Designing a minibinder against a DUF1573 domain-containing protein from Bacteroides caecimuris

This site posed a problem of mixed chemistry: exposed backbone groups needed hydrogen-bond partners, while greasy side chains lay close to charged ones. All structures and outcomes here were predicted by computation, and none was checked by experiment.

The target sequence: MLQLVVSFSLYDFGIISSNKEVTCNFSFTNNSSNKFIIHNVITTCGCTVPVWNRKPIASNTRDSISVKFKSNYTGVSHKTIIIEGNCKQKIELKIRTSICN

The starting binder, 94 residues long: GPVRYRRRGALRSRDRLIRGAEVEIIISDDLTVRVVIRARDADDLNEIDLFEIQDMVRDILRRQPRFRDYDLDSMSMRPRGNTLTLEYTLRRRQ

Here is the predicted structure of the unmutated complex.
Amino acid sequence: MLQLVVSFSLYDFGIISSNKEVTCNFSFTNNSSNKFIIHNVITTCGCTVPVWNRKPIASNTRDSISVKFKSNYTGVSHKTIIIEGNCKQKIELKIRTSICN
Amino acid sequence: GPVRYRRRGALRSRDRLIRGAEVEIIISDDLTVRVVIRARDADDLNEIDLFEIQDMVRDILRRQPRFRDYDLDSMSMRPRGNTLTLEYTLRRRQ
């Protein structure tokens, strides 16, 4: 049974310039009777930086995590963000970006 | 052995200096970097520009012959009270 339900698990930034900082938000709802606390967020690249309110997410409450991305790599980039908290559910989010010079 | 770097005083955020902060950076032979950021106020941790922290780490790596060809790879972020811990793996630059 999933505690957090994400609205969308993939965000496509489309085409961006090298070294341009872009940001997206992933929304989720705590669909359980227990508070959810994010203890750790893992990204597959330091180019991908999560930002969130570090307060517990109450039952039946919606919240979000912002993901900032900036890279000097050229080409198509796929990055994964993994959210870990006070339950065994791990939430996997992905971003896709096409980077051109 | 590990390379340690410590800075006390002010950290840059996007639009202000955060005073009374401390950053410790530990670069280990197992190709990991641990960054521990302590602030006087937990709210200041939310304002830290992590890309600026990463630029600081990259500068330190460039000054170390054995890490000069490596860049930051995966990252984990673990906030606890007034402390934010970042852990990176290093990967050889292509």

The binder's fourth strand paired with the target's backbone at Val41, Thr43 and Gly46. Its first helix met target Arg54, and its second covered target Val49. This design was the first lead, and each candidate was made from the current lead.

1. Leu45→Gln/Arg78→Gln scored far below the starting design. Binder Leu45 had rested against target Arg54, while binder Arg78 only grazed target His39 and Asn40. The candidate had no reliable predicted placement, so neither substitution could be singled out.

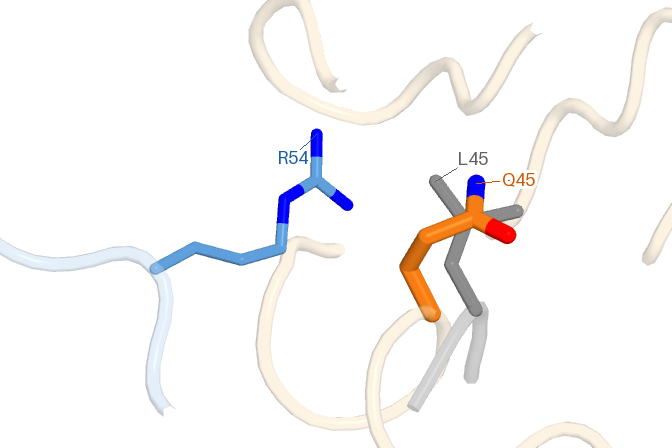
Leu45→Gln near target Arg54, with the old side chain gray, the new one orange and target residues blue. Throughout, dashed lines are the polar contacts of just the one model drawn; the text follows the consensus of the predictions, so the two can differ.

2. Ser74→Arg/Met77→Val scored above the start and became the current lead. In the binder's fourth strand, position 74 traded contact with target Thr44 for Ile42. Valine kept methionine's backbone bond to target Val41 and its contacts with Pro50 and Trp52. Valine's preference for strands may have helped, but the substitutions were not separated.

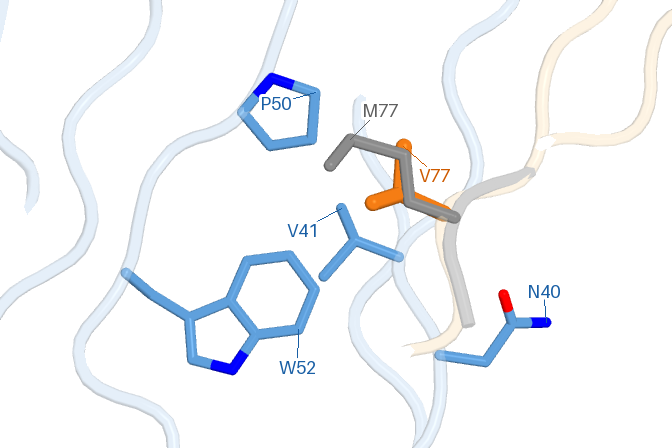
Met77→Val with target Asn40, Val41, Pro50 and Trp52.

3. With Met75→Leu/Val77→Glu, the score fell far below the current lead's. No dependable pose emerged. Both binder positions had combined backbone pairing with nonpolar contact, Met75 against target Val49 and Val77 against Pro50 and Trp52. Burying glutamate's charge there would plausibly be costly, though leucine may have contributed.

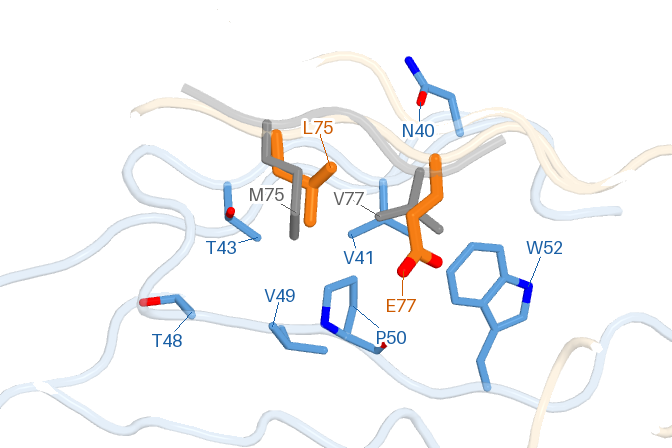
Val77→Glu and Met75→Leu laid onto the earlier pose, with target Val49, Pro50 and Trp52.

4. Arg14→Lys/Phe51→Tyr scored level with the current lead, which stayed. Binder Arg14 had been near the like charge of target Lys68, and lysine made no lasting contact. In the second helix, tyrosine hydrogen-bonded to the backbone of target Cys47 and Lys70 but lost phenylalanine's packing against Lys68 and Phe69, perhaps an even exchange.

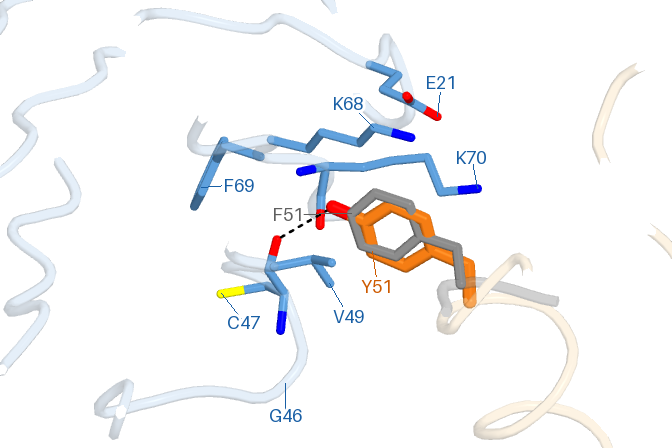
Phe51→Tyr among target Glu21, Cys47, Val49, Lys68, Phe69 and Lys70.

5. Asn46→Leu/Asp73→Asn also left the score about unchanged and was not kept. Binder position 46 exchanged a hydrogen bond to target Arg54 for packing against Asn53 and Arg54. Position 73 still bonded to target Gly46 through its backbone, which needs no particular side chain.

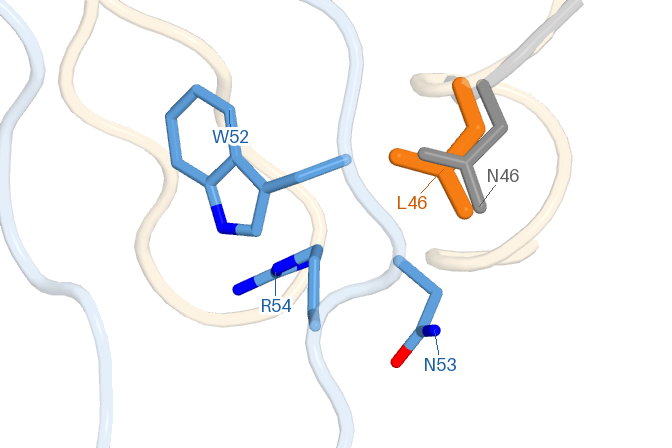
Asn46→Leu beside target Trp52, Asn53 and Arg54.

6. Ser13→Gly/Asp73→Gly scored above the current lead and replaced it. Binder loop position 13 had no persistent target contact before or after, and position 73 kept its backbone bond to target Gly46. Glycine may have let the chain settle more comfortably, but the contacts did not explain the gain.

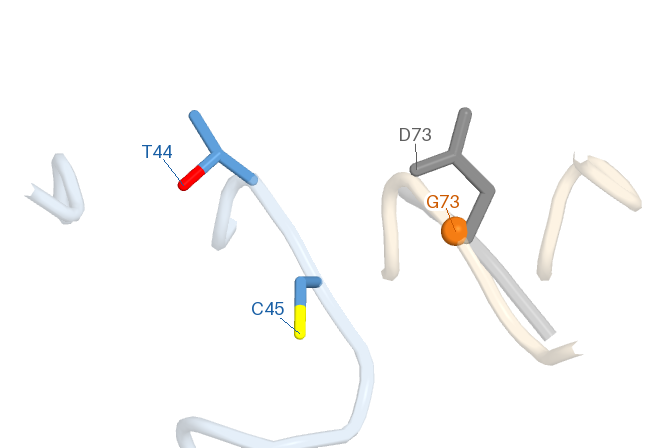
Asp73→Gly near target Thr44 and Cys45.

7. Arg14→Tyr, on its own, scored far below the current lead. The binder's arginine had only brushed target Val51 and Lys68, yet with tyrosine the complex could not be modelled confidently. Such light contacts did not account for the drop; perhaps this loop could not accommodate a rigid ring.

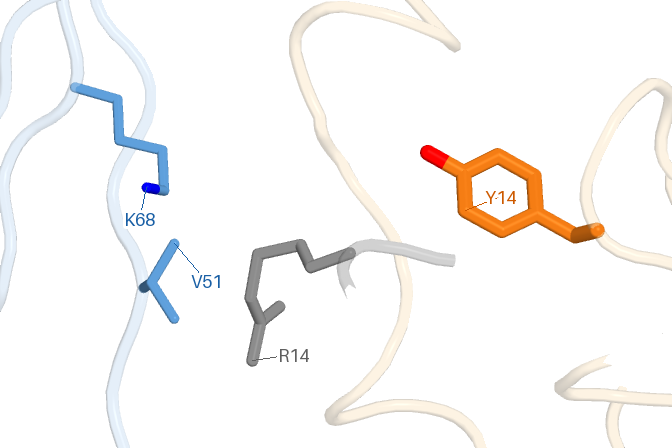
Arg14→Tyr laid onto the earlier pose, near target Val51 and Lys68.

8. For Arg58→Tyr/Leu72→Ile, the score was on a par with the current lead's, so neither was retained. Binder position 58 stayed clear of the target. Isoleucine kept leucine's backbone bond to target Gly46 and added packing there, and binder Asp71 gained a hydrogen bond to target Tyr73, without net benefit.

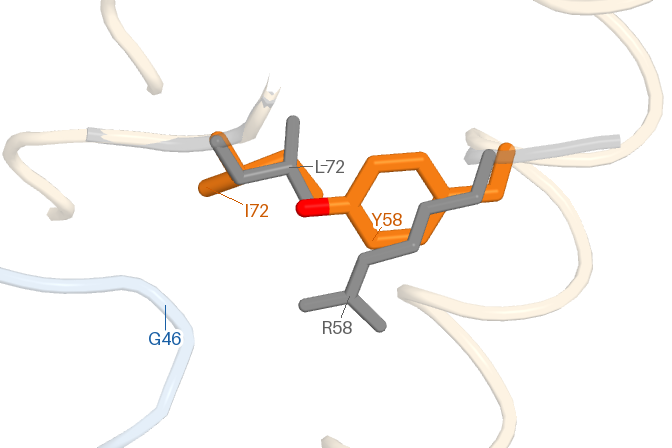
Leu72→Ile and Arg58→Tyr, with target Gly46.

9. Pro79→Leu scored below the current lead. The binder's proline had lain against target Trp52 and Arg54, whereas leucine reached only Trp52. Binder Val77 lost a backbone hydrogen bond to target Asn40, and although binder Asp43 gained a salt bridge to Arg54, binder Asp49 approached the like charge of target Glu21. Proline's ring may have held the strand in shape.

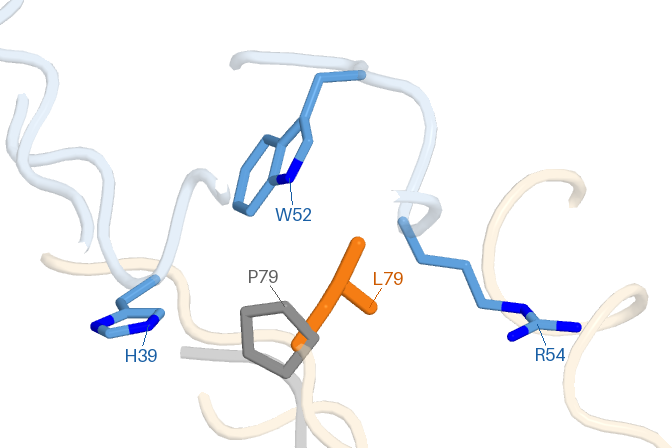
Pro79→Leu with target His39, Trp52 and Arg54.

10. Leu45→Gly/Arg74→Lys landed far below the current lead in score. Binder Leu45 had made a backbone hydrogen bond to target Arg54, and binder Arg74 had leaned on target Ile42; afterwards, the binder's placement was uncertain. Lysine preserved the charge, while glycine could have loosened the first helix, though neither was tried alone.

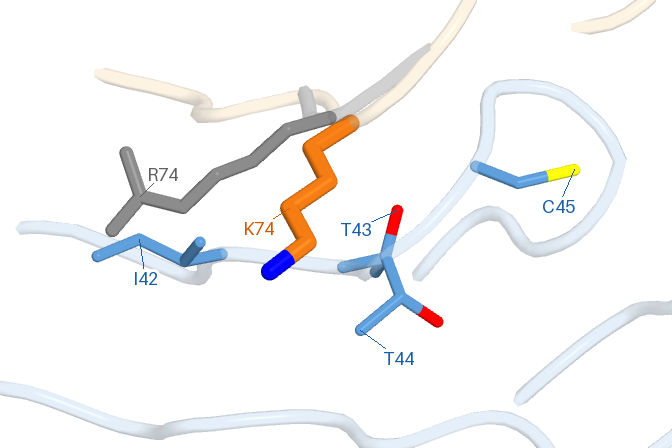
Arg74→Lys laid onto the earlier pose, with target Ile42, Thr43, Thr44 and Cys45.

11. Leu50→Met/Phe51→Leu scored far below the current lead. Binder position 50 still touched target Val49. At 51, however, phenylalanine had spanned target Glu21, Cys47, Val49, Lys68, Phe69 and Lys70, and leucine reached only Val49. Binder Met75 also lost Val49. Despite new contacts elsewhere, losing the broad aromatic face was the likeliest cause.

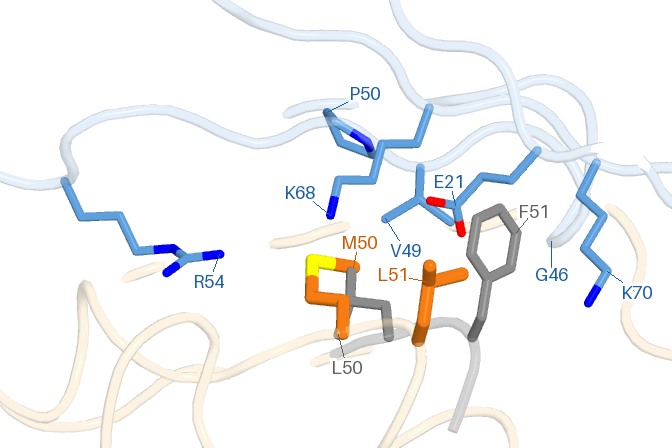
Phe51→Leu and Leu50→Met, with target Glu21, Val49, Lys68 and Lys70.

12. Gln54→Asn scored above the current lead and was carried forward. Shorter by a methylene, this second-helix side chain kept its hydrogen bond to the backbone of target Gly46 but no longer pressed against that residue. Binder Arg14 also settled against target Val51. The shorter amide may have made the same bond with less crowding.

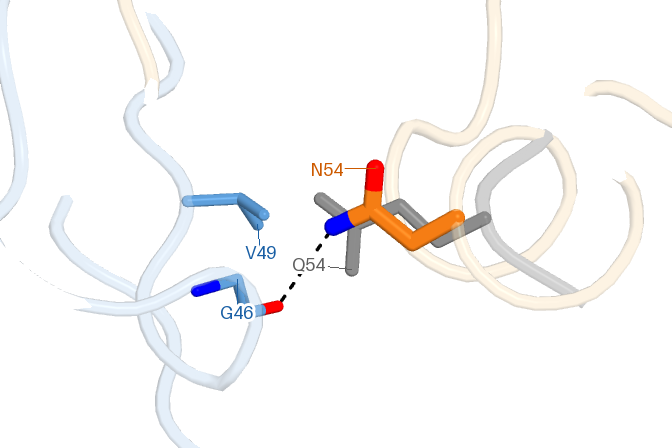
Gln54→Asn beside target Gly46 and Val49.

13. Arg14→Ser/Met75→Val gave a score far below the current lead's. No trustworthy pose was found. Binder Arg14 had contacted target Val51, while binder Met75 had paired with the backbone of target Thr43 and reached Val49. Both replacements were shorter, and either might have left a gap.

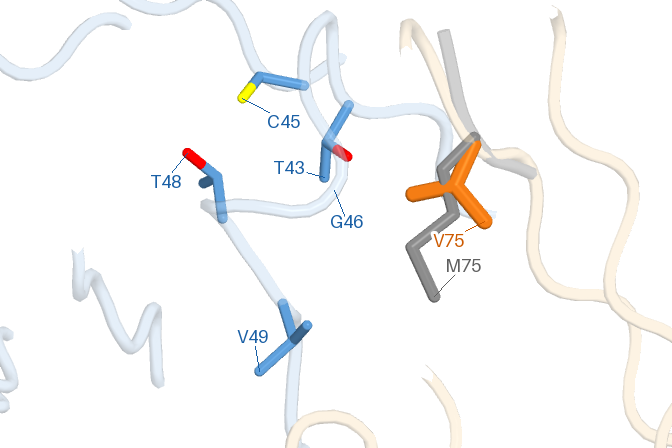
Met75→Val laid onto the earlier pose, near target Thr43 and Val49.

14. Pro79→Ser scored below the current lead. The binder's serine kept touching target Arg54, hydrogen-bonded to it and paired with the backbone of target His39, but gave up proline's contact with Trp52. As with leucine, new polar interactions apparently could not make up for the missing ring.

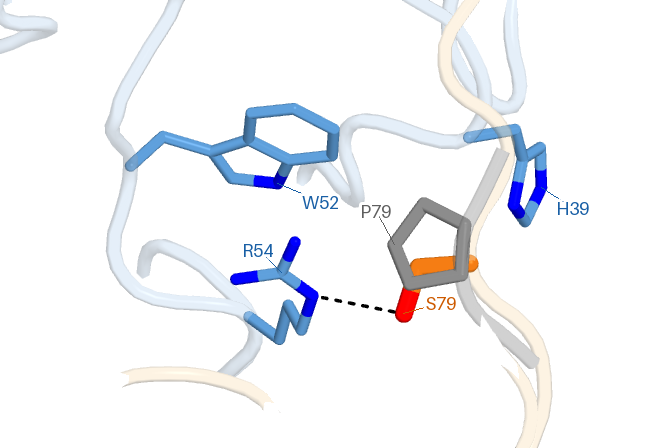
Pro79→Ser with target His39, Trp52 and Arg54.

15. Far below the current lead was the score for Arg14→Ala/Pro79→Arg. The binder's alanine lost target Val51. Its new arginine kept proline's packing partners and bonded to the backbone of target Trp52, but brought positive charge beside target Arg54. Binder Leu72 and Val77 lost backbone bonds to target Gly46 and Asn40, suggesting disturbance along the strand.

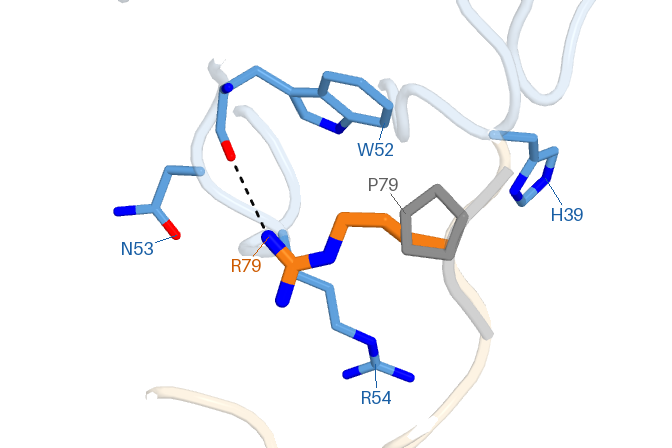
Pro79→Arg with target His39, Trp52, Asn53 and Arg54.

16. Arg74→Asn/Arg78→Gln scored below the current lead. Binder position 78 still lay against target Asn40, but asparagine at 74 lost Ile42 and merely skimmed target Thr43, Thr44 and Cys45. Binder Leu72 lost its backbone bond to target Gly46. Arginine's long stem may have suited Ile42 better.

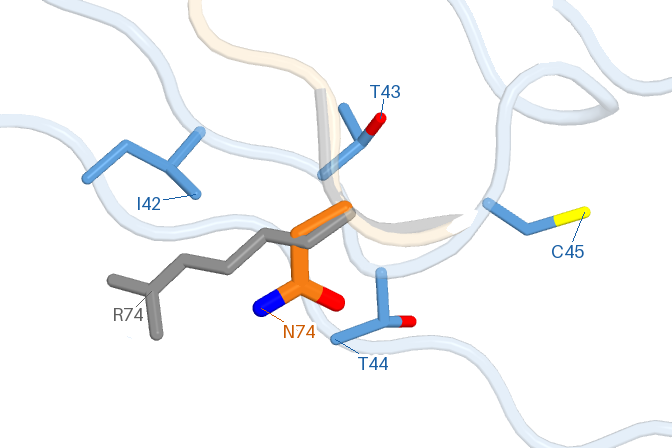
Arg74→Asn with target Ile42, Thr43, Thr44 and Cys45.

17. With Phe51→Tyr/Gln94→Arg, the score came in below the current lead's. The binder's tyrosine replaced packing against target Cys47, Phe69 and Lys70 with hydrogen bonds to their backbone and that of Lys68. Position 94 still only grazed target Tyr73. Binder Arg14 lost target Val51, and binder Arg91 neared the like charge of target Lys79. Since tyrosine had appeared in a level-scoring pair, its share of the loss was unclear.

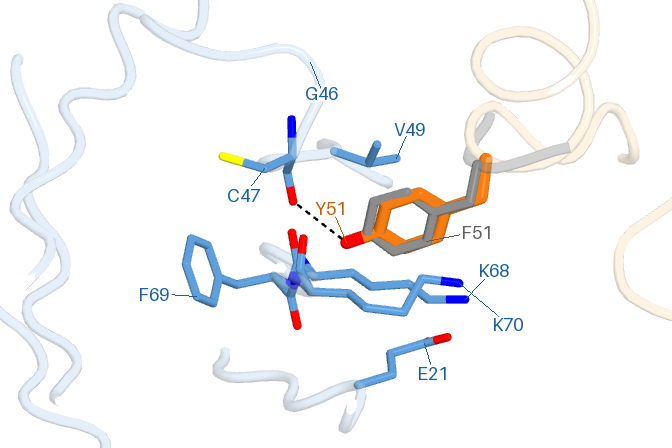
Phe51→Tyr with target Glu21, Cys47, Val49, Lys68, Phe69 and Lys70.

18. Arg78→Ala/Pro79→Trp scored far below the current lead. The binder's alanine hardly reached target Asn40, while tryptophan kept proline's contacts with target Trp52 and Arg54. Binder Leu72 and Val77 again lost backbone bonds, and binder Arg14 left target Val51 for the like charge of Lys68. A salt bridge from binder Asp43 to target Arg54 did not offset what looked like poorer strand pairing.

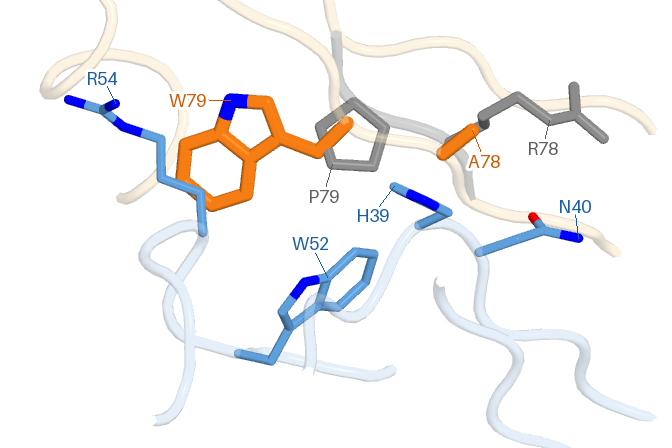
Pro79→Trp and Arg78→Ala, with target His39, Asn40, Trp52 and Arg54.

Candidate 12 was the best overall, scoring far above the start with a confidently predicted interface. It carried Ser13→Gly/Gln54→Asn/Asp73→Gly/Ser74→Arg/Met77→Val.

Its sequence: GPVRYRRRGALRGRDRLIRGAEVEIIISDDLTVRVVIRARDADDLNEIDLFEINDMVRDILRRQPRFRDYDLGRMSVRPRGNTLTLEYTLRRRQ

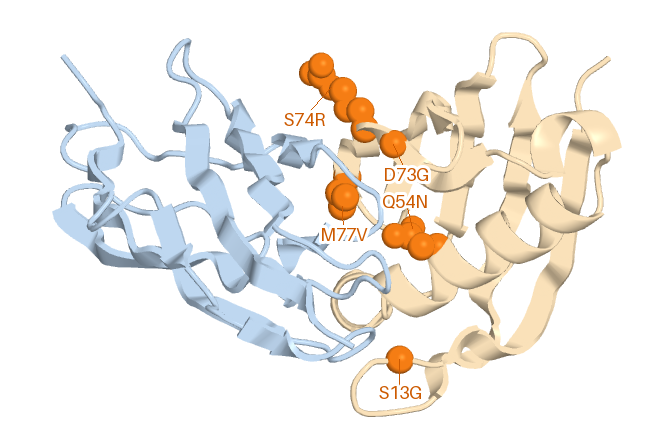
The final complex, with the target pale blue, the binder pale orange and side chains that differ from the start as orange spheres.

For this target, the predictions favored a binder strand that paired with the backbone of target Val41, Thr43 and Gly46 through positions 77, 75, 72 and 73. Along it, they favored glycine at 73, arginine at 74 against target Ile42, methionine at 75 over Val49, valine at 77 against Pro50 and Trp52, and proline at 79 against Trp52 and Arg54. Of these, only proline was tested through single substitutions.

Beside the strand, the preferred binder had leucine at 50 over target Val49, an aromatic ring at 51 reaching toward Lys68 and Lys70, a short amide at 54 for the Gly46 backbone, and arginine at 14 near Val51.

The predictions argued against replacing binder Pro79 or putting tyrosine at 14. Less certainly, because the substitutions came in pairs, they disfavored charge at 77, smaller side chains at 14, 51 and 74, and replacement of Leu45 or Met75. Added hydrogen bonds and salt bridges did not rescue candidates that gave up packing or strand pairing.